Client: My target is a DUF3310 domain-containing protein from Geobacteraceae: MAKKPSKKQAPEPFMEPESDEHFAYIAGYTSGGAPYGITWEEQEEIERRAVVKNSVTPPEQKEPVSLNDIVQEMQIISDTMTVYFQRSTGKFIMVTDEYKYAAESDAPLDDRPEWEQEIIRETAEFLAKEDNGDNVPLPTRYDIHEYAIMERFCFTVENHKIANDLFRSIAGKGAFRRFKETLHRHGIEKSWYAYKDEAYKEIAREWCEDHGITWQD

My starting nanobody is: QVQLVESGGGLVQAGGSLRLSCAASGRISSSYALAWFRQAPGKEREFVAAVSWDGKTFYADSVKGRFTISRDNAKNTVFLQMNSLKPEDTAVYYCAAVALSLLPNPPDDGAYWGQGTQVTVSS

The predicted pose of the binder on its target:
Amino acid sequence: MAKKPSKKQAPEPFMEPESDEHFAYIAGYTSGGAPYGITWEEQEEIERRAVVKNSVTPPEQKEPVSLNDIVQEMQIISDTMTVYFQRSTGKFIMVTDEYKYAAESDAPLDDRPEWEQEIIRETAEFLAKEDNGDNVPLPTRYDIHEYAIMERFCFTVENHKIANDLFRSIAGKGAFRRFKETLHRHGIEKSWYAYKDEAYKEIAREWCEDHGITWQD
Amino acid sequence: QVQLVESGGGLVQAGGSLRLSCAASGRISSSYALAWFRQAPGKEREFVAAVSWDGKTFYADSVKGRFTISRDNAKNTVFLQMNSLKPEDTAVYYCAAVALSLLPNPPDDGAYWGQGTQVTVSS
């Protein structure tokens, strides 16, 4: 039985992908009606390369990473950046999309201040270096899904009137601001921040386990 | 909770010197540089200087050669030595913990900010 792509290199919609005896994944059809996509031979090669790559031993972790440090980084991550944990140094490295794009572009940098040119040059060096699993990306905003954490918190609130106010506050545009205002009005801000902190720690712990990262409280 | 507390501001004559200090409470991630920003009345906050966790220093063009940033990792403290001060250096100076990649204009929630210390340079 052919496996669906299990890696998250390209997000697939929740639609069922088409296949046939020649194609593991049909991406579409030509104007003449011929299918194109990934053949079973190509799929096997992709899977074989993944096995070879996974046999490389990543650099050893210098010391256990603090869960609080991971959570601190997760709180500042946006859709326009990636933060990496570097196993070999125990350090976090942030790469914004702006500087990643500048580093990947051939555009001249000489209109930028010298300090900015240096950041872009360092970004280019980081992106070009083969790291053999040294740099592990932290959970993204998609992985964290803060709205879902807010919704789950609402279910924990025993006072039905307060819970209903909270559920209404998270509906639609401006949910974060209304939610915080509602928490303040009912005096339960501390409960929320404690719940959020533990939810972020759970995500961080799973991330560590998934990547073989040793962590400490 | 990272908290940053600035000190060392004051009144000084043009050509003089001041040394600003900023003490950080709490653990600061290696993805953060320690930085100084300044804001004069009626103007936007502007980047002044930053020092990364590994000691690399970065300066705005307007202060390069006159200001020196340094950090003491053991005390979690950053310093700004300001020499050859000019009246246009008059501003509230803010300490920040911020990723270099977010410079020069980090969002307010993309950094930890101090409360600021006033520097006034009289002509």
């Amino acid at each position: 039985m052919a496996k669906k792509p299990s890696k998250k290199q390209a997000p697939e919609p929740f639609m069922e992908p088409e296949s046939d005896e020649h194609f593991a994944y049909i991406a579409g059809y030509t104007s003449g009606g011929a299918p194109y996509g990934i053949t079973w031979e190509e799929q096997e090669e992709i899977e074989r390369r993944a096995v070879v790559k996974n046999s490389v031993t990543p650099p050893e972790q210098k010391e256990p990473v603090s869960l609080n440090d991971i959570v601190q980084e997760m709180q500042i991550i946006s859709d326009t950046m990636t933060v990496y944990f570097q196993r070999s140094t125990g350090k976090f490295i942030m790469v914004t999309d702006e500087y990643k794009y500048a580093a990947e572009s051939d555009a001249p940098l000489d209109d930028r201040p010298e300090w900015e040119q240096e950041i872009i040059r360092e970004t280019a060096e980081f992106l070009a270096k083969e790291d053999n699993g040294d740099n592990v990306p932290l959970p993204t905003r998609y992985d964290i899904h803060e709205y879902a954490i807010m919704e789950r918190f609402c279910f924990t609130v025993e006072n039905h009137k307060i819970a209903n106010d909270l559920f209404r506050s998270i509906a639609g545009k401006g949910a974060f601001r209304r939610f915080k205002e509602t928490l303040h009005r009912h005096g339960i801000e501390k409960s929320w921040y404690a719940y959020k902190d533990e939810a972020y720690k759970e995500i961080a712990r799973e991330w560590c386990e998934d990547h073989g990262i040793t962590w400490q409280d | 909770q990272v908290q940053l507390v600035e000190s060392g501001g004051g009144l000084v004559q043009a050509g003089g010197s001041l040394r600003l200090s900023c003490a950080a409470s709490g653990r600061i991630s290696s993805s953060y540089a320690l930085a100084w920003f300044r804001q004069a009345p009626g103007k936007e906050r502007e980047f002044v200087a930053a020092v990364s966790w590994d000691g690399k220093t970065f300066y705005a063009d307007s202060v390069k050669g006159r200001f020196t940033i340094s950090r003491d990792n053991a005390k979690n403290t950053v310093f700004l030595q300001m020499n050859s001060l000019k009246p246009e250096d008059t501003a509230v100076y803010y300490c920040a913990a911020v990723a270099l990649s977010l410079l020069p204009n980090p969002p307010d929630d993309g950094a930890y900010w101090g409360q600021g210390t006033q520097v006034t340079v009289s002509s």

Where does it sit?

Consultant: Numbering sequentially along each chain, CDR1 meets a target helix bearing Asp69, Gln72, Glu73 and Ile76, and a strand at Phe92. CDR3 continues along that strand at Met94 and joins CDR2 around target Trp115. None of these binders has been made or assayed; structures and outcomes alike are predictions.

Client: Would ordering Tyr32Phe/Ala99Ser give me a better binder?

Consultant: Yes, a better predicted binder, which becomes the incumbent, the design to build on. In CDR1, Phe32 keeps tyrosine's packing against target Gln72 and Ile76 and adds Glu73. In CDR3, Ser99 touches target Met94 as alanine does. Binder Tyr112 gains hydrogen bonds to the helix, while some CDR2 and framework packing goes. Shedding the hydroxyl may seat the ring better, but neither mutation is isolated.

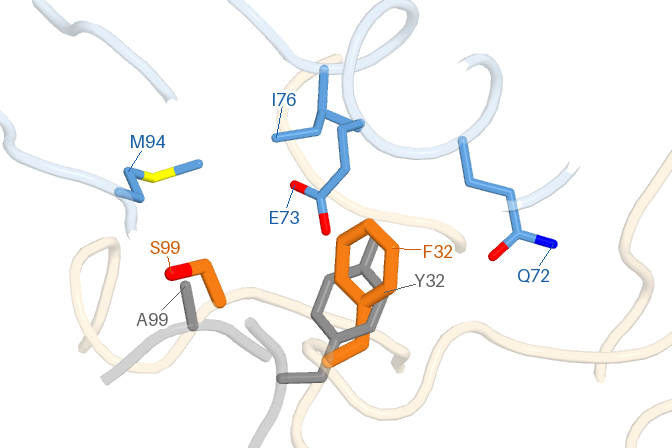
Tyr32Phe/Ala99Ser, with old side chains gray, new ones orange, and target Gln72, Glu73, Ile76 and Met94 blue. The close-ups each come from a single predicted structure, whose polar contacts are dashed; the description keeps to bonds found in a majority of the models.

Client: True or false: with Ser29Asp/Phe32Tyr, the binder holds the target as well as the incumbent.

Consultant: False; predicted binding is far worse. The incumbent's Ser29 lies against target Asp69 and hydrogen-bonds through its backbone to Gln72, with Phe32 on the same helix. The variant has no reliable placement. Aspartate may be repelled by this acidic surface, though the restored tyrosine could contribute.

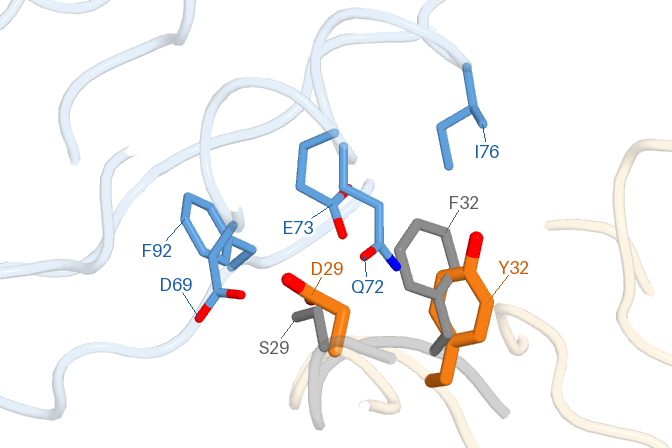
Ser29Asp/Phe32Tyr beside target Asp69, Gln72, Glu73 and Ile76.

Client: What verdict would you give Tyr112Gln?

Consultant: Unfavourable; computed binding drops sharply. CDR3's Tyr112 rests on target Gln72 and hydrogen-bonds to its backbone and to Gln75. Glutamine makes no lasting contact, suggesting that polarity alone cannot replace the ring's reach and rigidity.

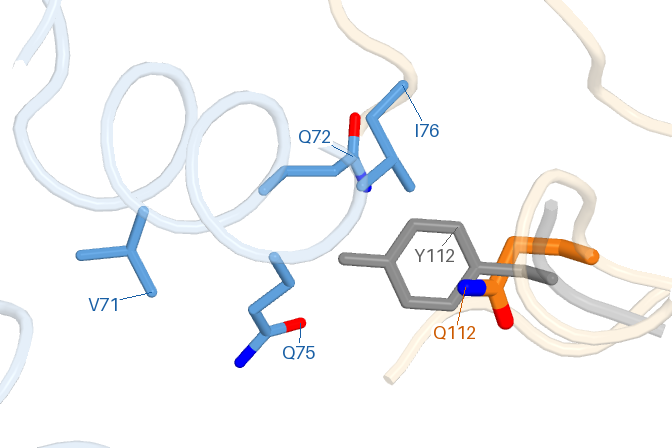
Tyr112Gln beside target Gln72 and Gln75.

Client: Would Ser29Tyr/Ala111Trp be preferred over the incumbent?

Consultant: No, the incumbent is expected to bind far better. Its Ser29 sits against target Asp69, while Ala111 in CDR3 only grazes target Ile76. With large aromatics at both positions, no dependable pose emerges. Crowding is plausible at either.

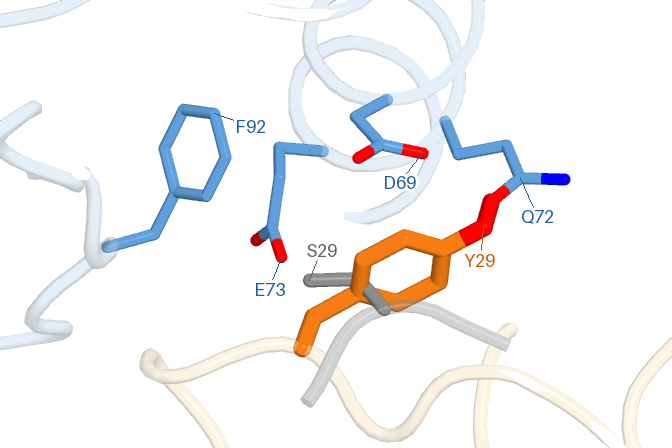
Ser29Tyr beside target Asp69, Gln72, Glu73 and Phe92.

Client: Would Ile28Thr/Ser31Ile give me a better binder than I have now?

Consultant: No, a much worse one is predicted, with its position uncertain. In CDR1, Ile28 scarcely meets target Gln72, but Ser31 hydrogen-bonds to target Glu73 and packs against Phe92. Isoleucine has no hydroxyl for that bond, making Ser31Ile a suspect, though neither mutation appears alone.

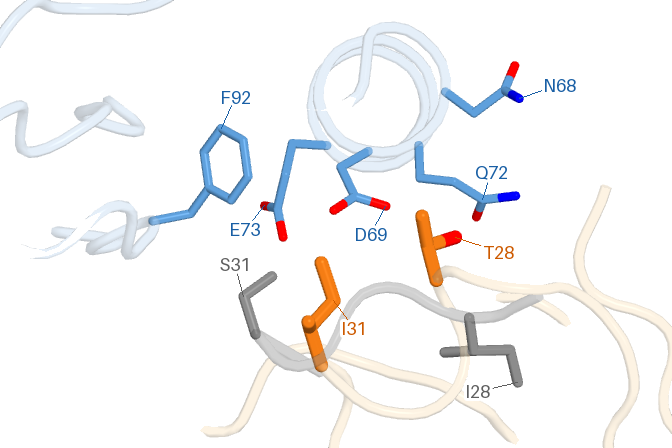
Ile28Thr/Ser31Ile beside target Gln72, Glu73 and Phe92.

Client: True or false: Phe58Asn/Tyr112Asp binds as well as the incumbent.

Consultant: False; modelled binding is far weaker, without a trustworthy pose. The variant removes CDR2's Phe58 ring from target Trp115 and the Tyr112 ring from target Gln72. Short polar side chains probably cannot fill those spaces.

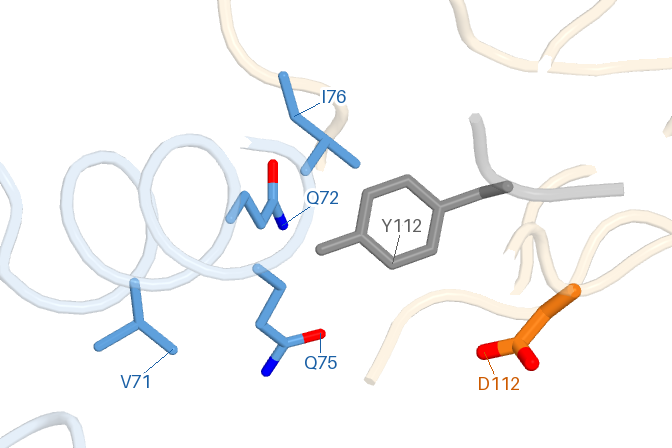
Tyr112Asp, laid onto the incumbent's pose, beside target Gln72 and Gln75.

Client: What is your verdict on Arg27His/Tyr112Leu?

Consultant: Unfavourable; predicted binding falls steeply. In CDR1, His27 replaces the salt bridge to target Asp69 with a hydrogen bond. Leu112 still leans on target Gln72 but loses tyrosine's hydrogen bonds. Packing alone may be insufficient there, though the two effects cannot be separated.

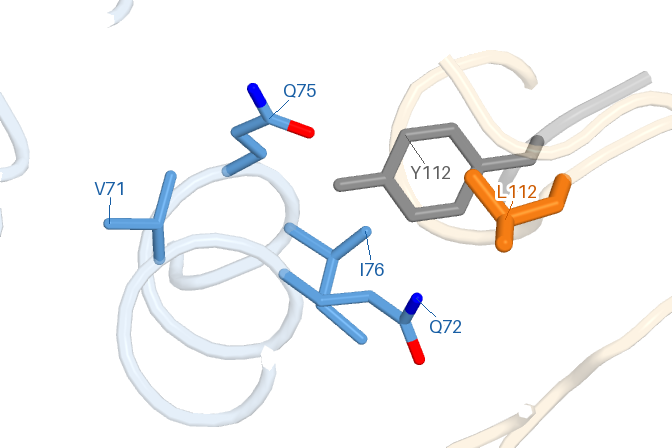
Tyr112Leu beside target Gln72 and Gln75.

Client: Would Ser29Tyr/Gly110Arg be preferred for engaging the target?

Consultant: No, the predictions strongly favour the incumbent. Its CDR3 Gly110 only brushes target Ile76, whereas Ser29 nestles against the helix. The variant cannot be placed reliably. Tyrosine at 29 is again a suspect, although arginine's bulk may also matter.

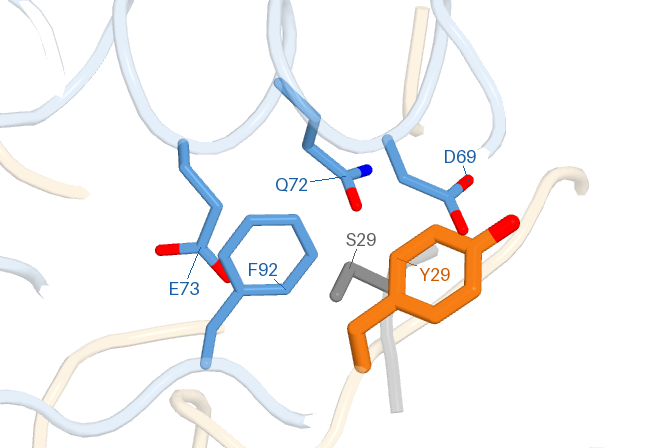
Ser29Tyr near target Asp69, Gln72, Glu73 and Phe92.

Client: Would ordering Ser29Thr/Phe32Leu get me a better binder?

Consultant: No, a far worse one by prediction. Thr29 keeps serine's contacts and adds hydrogen bonds to target Gln72 and Glu73. Leu32, however, loses the ring's packing against those residues and retains only Ile76, while binder Tyr112 loses its bond to target Gln75. The missing ring may outweigh whatever threonine adds.

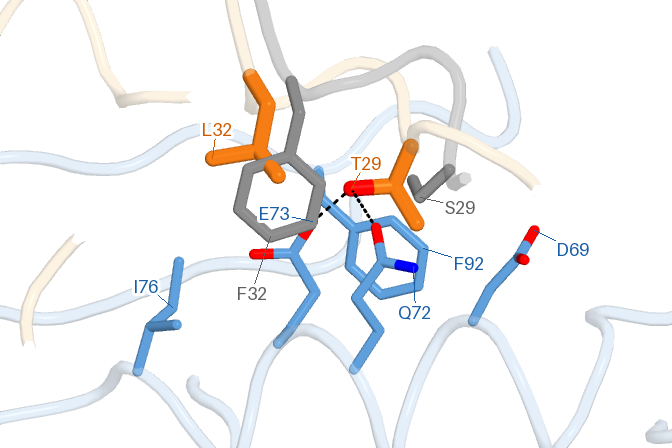
Ser29Thr/Phe32Leu beside target Asp69, Gln72, Glu73 and Ile76.

Client: True or false: Phe32Leu/Gly110Gln binds as well as the incumbent.

Consultant: False; it is expected to bind less well. Gln110 reaches target Ser78 with a hydrogen bond that glycine lacks, but Leu32 again touches only target Ile76. Binder Ser29, Leu102 and Tyr112 also lose packing. Both leucine variants suggest that a flat ring covers this helix better.

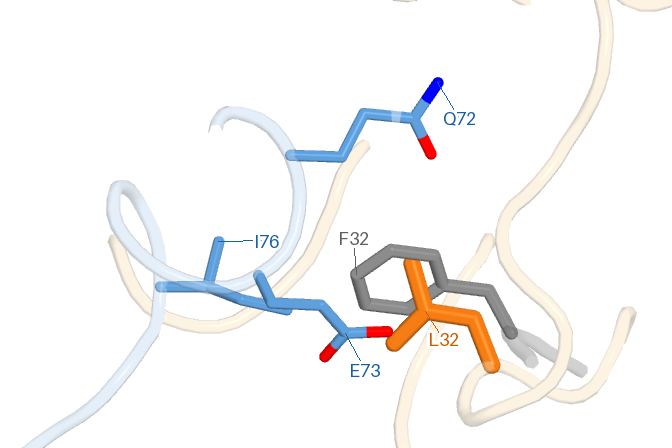
Phe32Leu beside target Gln72, Glu73 and Ile76.

Client: What verdict would you give Ser29Met?

Consultant: Unfavourable; computed binding is much weaker. Serine's contacts with target Asp69 and Gln72 give way to an unresolved pose. This single mutation shows that position 29 is sensitive by itself, perhaps because a long, greasy side chain fits poorly in a tight polar spot.

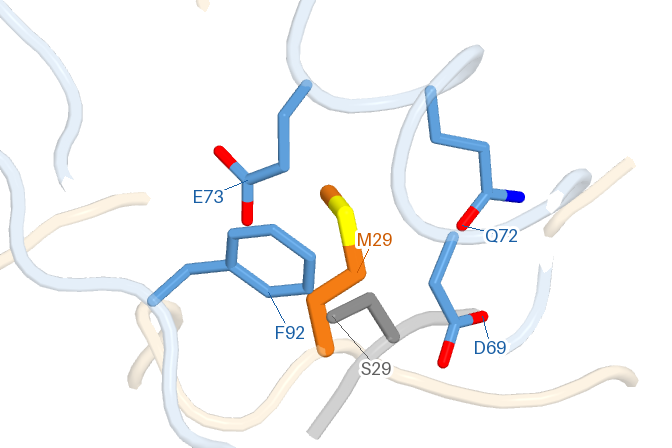
Ser29Met beside target Asp69, Gln72, Glu73 and Phe92.

Client: Would Arg27Lys be preferred over the incumbent?

Consultant: No; predicted binding is about the same, so arginine stays. Lys27 keeps the backbone hydrogen bond to target Gln72 but loses the salt bridge to Asp69. That bridge therefore seems dispensable, at least while a positive charge remains near the acidic helix.

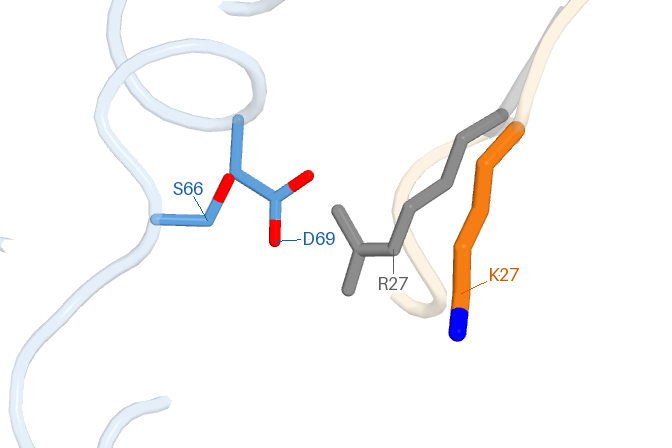
Arg27Lys beside target Ser66 and Asp69.

Client: Would ordering Arg27Tyr/Gly110Thr give me a better binder?

Consultant: No, a much worse one in the model. Tyr27 trades the salt bridge for packing and a hydrogen bond with target Asp69, and Thr110 merely skims target Ile76 and Met81. Binder Phe32 loses contact with target Glu73, and binder Tyr112 loses its bond to the backbone of target Gln72. Either the missing charge or a branched residue replacing flexible glycine could be responsible.

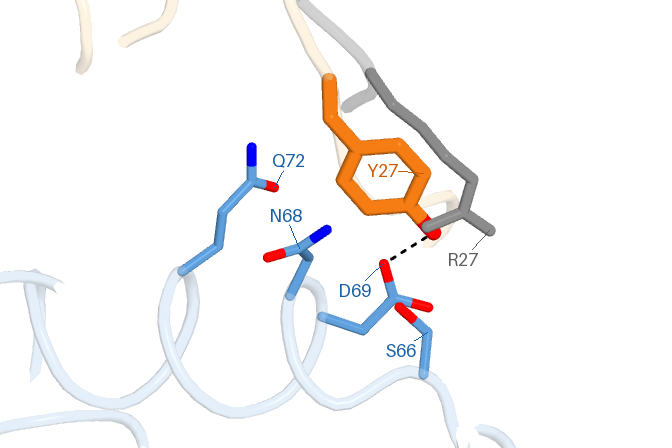
Arg27Tyr beside target Ser66, Asn68, Asp69 and Gln72.

Client: True or false: with Phe32Ile/Pro104Leu, the binder no longer matches the incumbent.

Consultant: True, it is predicted to bind less well. Ile32 touches the same helix residues as phenylalanine, and CDR3's Leu104 rests on target Trp115 as proline does, so those contacts do not explain the drop. Elsewhere, despite some new packing, binder Tyr112 lets go of target Gln72 and binder Leu102 of target Met94, hinting at a shift in CDR3.

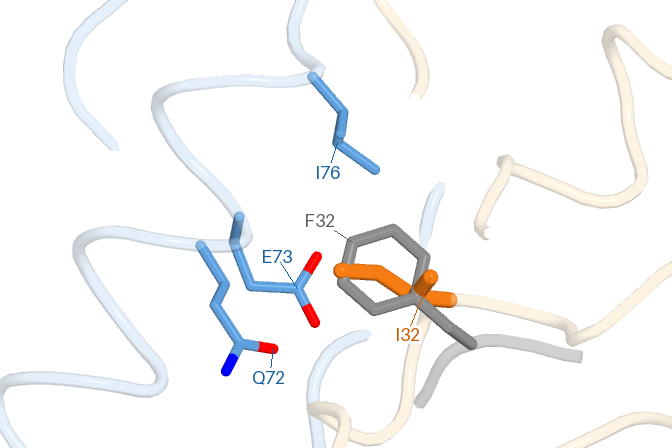
Phe32Ile beside target Gln72, Glu73 and Ile76.

Client: What is your verdict on Ser29Leu/Ser31Val?

Consultant: Unfavourable; expected binding falls a long way, and no convincing pose remains. In the incumbent, Ser29 adjoins target Asp69 and Ser31 hydrogen-bonds to target Glu73. Larger hydrocarbon side chains probably crowd these carboxylates while offering them no bonding partner.

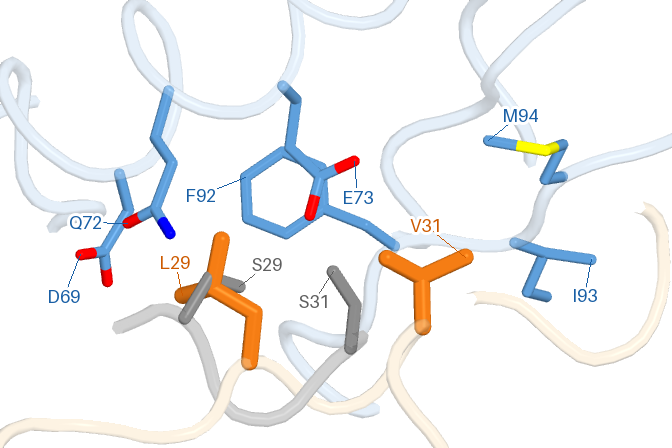
Ser29Leu/Ser31Val beside target Asp69, Gln72, Glu73 and Phe92.

Client: Would Ser29Thr/Gly110Gln be preferred over the incumbent?

Consultant: Yes, it is predicted to bind better and becomes the incumbent. Thr29 keeps serine's contacts, hydrogen-bonds to target Gln72 and Glu73, and packs against Phe92. Gln110 bonds to the backbone of target Ile76, which glycine hardly reaches. Binder Phe47 and Phe58 gain packing around target Trp115, although binder Phe32, Leu102 and Tyr112 give up some contact. Each mutation also appears in a weaker variant with Phe32Leu, which suggests leucine is the liability there. How they share the gain here is unknown.

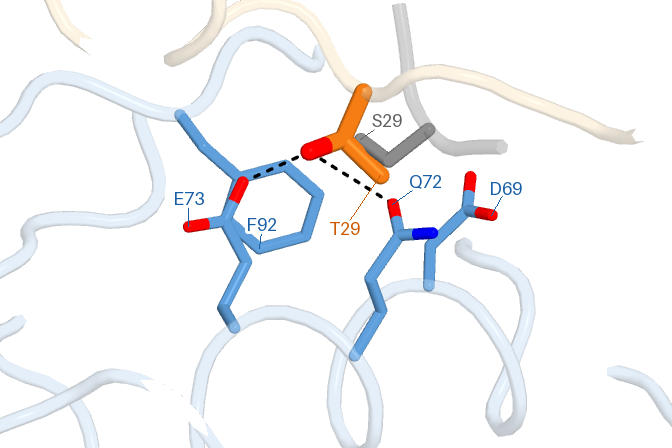
Ser29Thr beside target Asp69, Gln72, Glu73 and Phe92.

Client: Would ordering Ser101Gln give me a better binder than I have now?

Consultant: Yes, computed binding improves, making this the incumbent. CDR3's Ser101 lies against target Met94 and Thr96. Glutamine gives up the hydrogen bond to the Met94 backbone, but adds bonds to target Thr96 and Thr123 and packing against Val95 and Tyr99. Its length and amide tip appear to let it bridge the strand and a neighbouring helix.

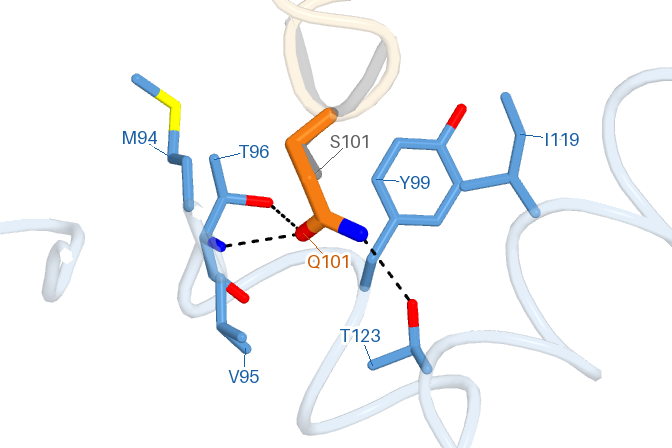
Ser101Gln beside target Met94, Val95, Thr96, Tyr99 and Thr123.

Client: True or false: Phe32Tyr/Ser99Ala binds as well as the incumbent.

Consultant: False; modelled binding is far worse. The restored starting residues keep the same target partners, Gln72 and Ile76 for position 32 and Met94 for 99. However, binder Ser31 loses its packing and backbone pairing with target Phe92, and binder Lys56 its packing against target Glu118. A small displacement of CDR1 is plausible, but either mutation could cause it.

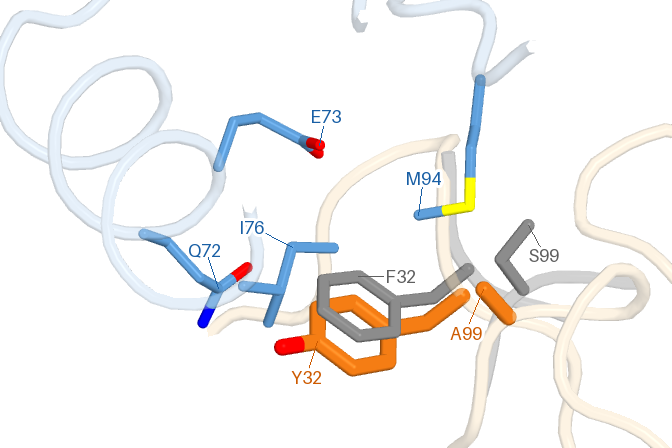
Phe32Tyr/Ser99Ala beside target Gln72, Glu73, Ile76 and Met94.

Client: Which design comes out best overall?

Consultant: The one carrying Ser29Thr/Tyr32Phe/Ala99Ser/Ser101Gln/Gly110Gln. It has a confidently modelled interface and is predicted to bind far better than the start: QVQLVESGGGLVQAGGSLRLSCAASGRITSSFALAWFRQAPGKEREFVAAVSWDGKTFYADSVKGRFTISRDNAKNTVFLQMNSLKPEDTAVYYCAAVSLQLLPNPPDDQAYWGQGTQVTVSS

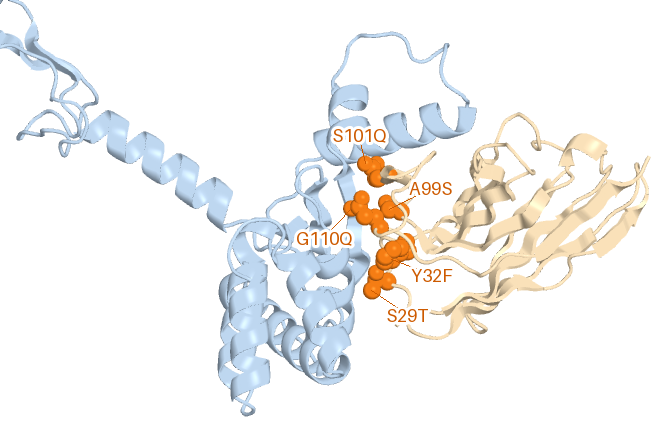
The whole final complex, with the target pale blue, the binder pale orange, and side chains that differ from the start as orange spheres.

Client: So what does this target want from a binder?

Consultant: The predictions favour small hydroxyl-bearing residues in CDR1: threonine at 29 and serine at 31, both bonding to target Glu73, with binder Ser30 and Ser31 also holding the backbone of target Phe92. They prefer phenylalanine at 32 against target Gln72 and Ile76, paired with serine at 99, and accept arginine or lysine at 27.

In CDR3, they favour glutamine at 101, reaching target Thr96 and Thr123, and glutamine at 110 in company with Thr29. Tyrosine is worth keeping at 112, since every variant replacing it fares far worse, although it has no steady contact in the final model. Binder Phe47, Phe58, Leu103 and Pro104 form a hydrophobic patch on target Trp115, while binder Asp54 pairs with target Lys91 and binder Lys56 with target Glu118 and Glu122; none of these is varied alone.

The predictions argue against bulky or acidic residues at 29, hydrophobic ones at 31, and aliphatic residues or tyrosine at 32, bearing in mind that most of that evidence comes from paired mutations.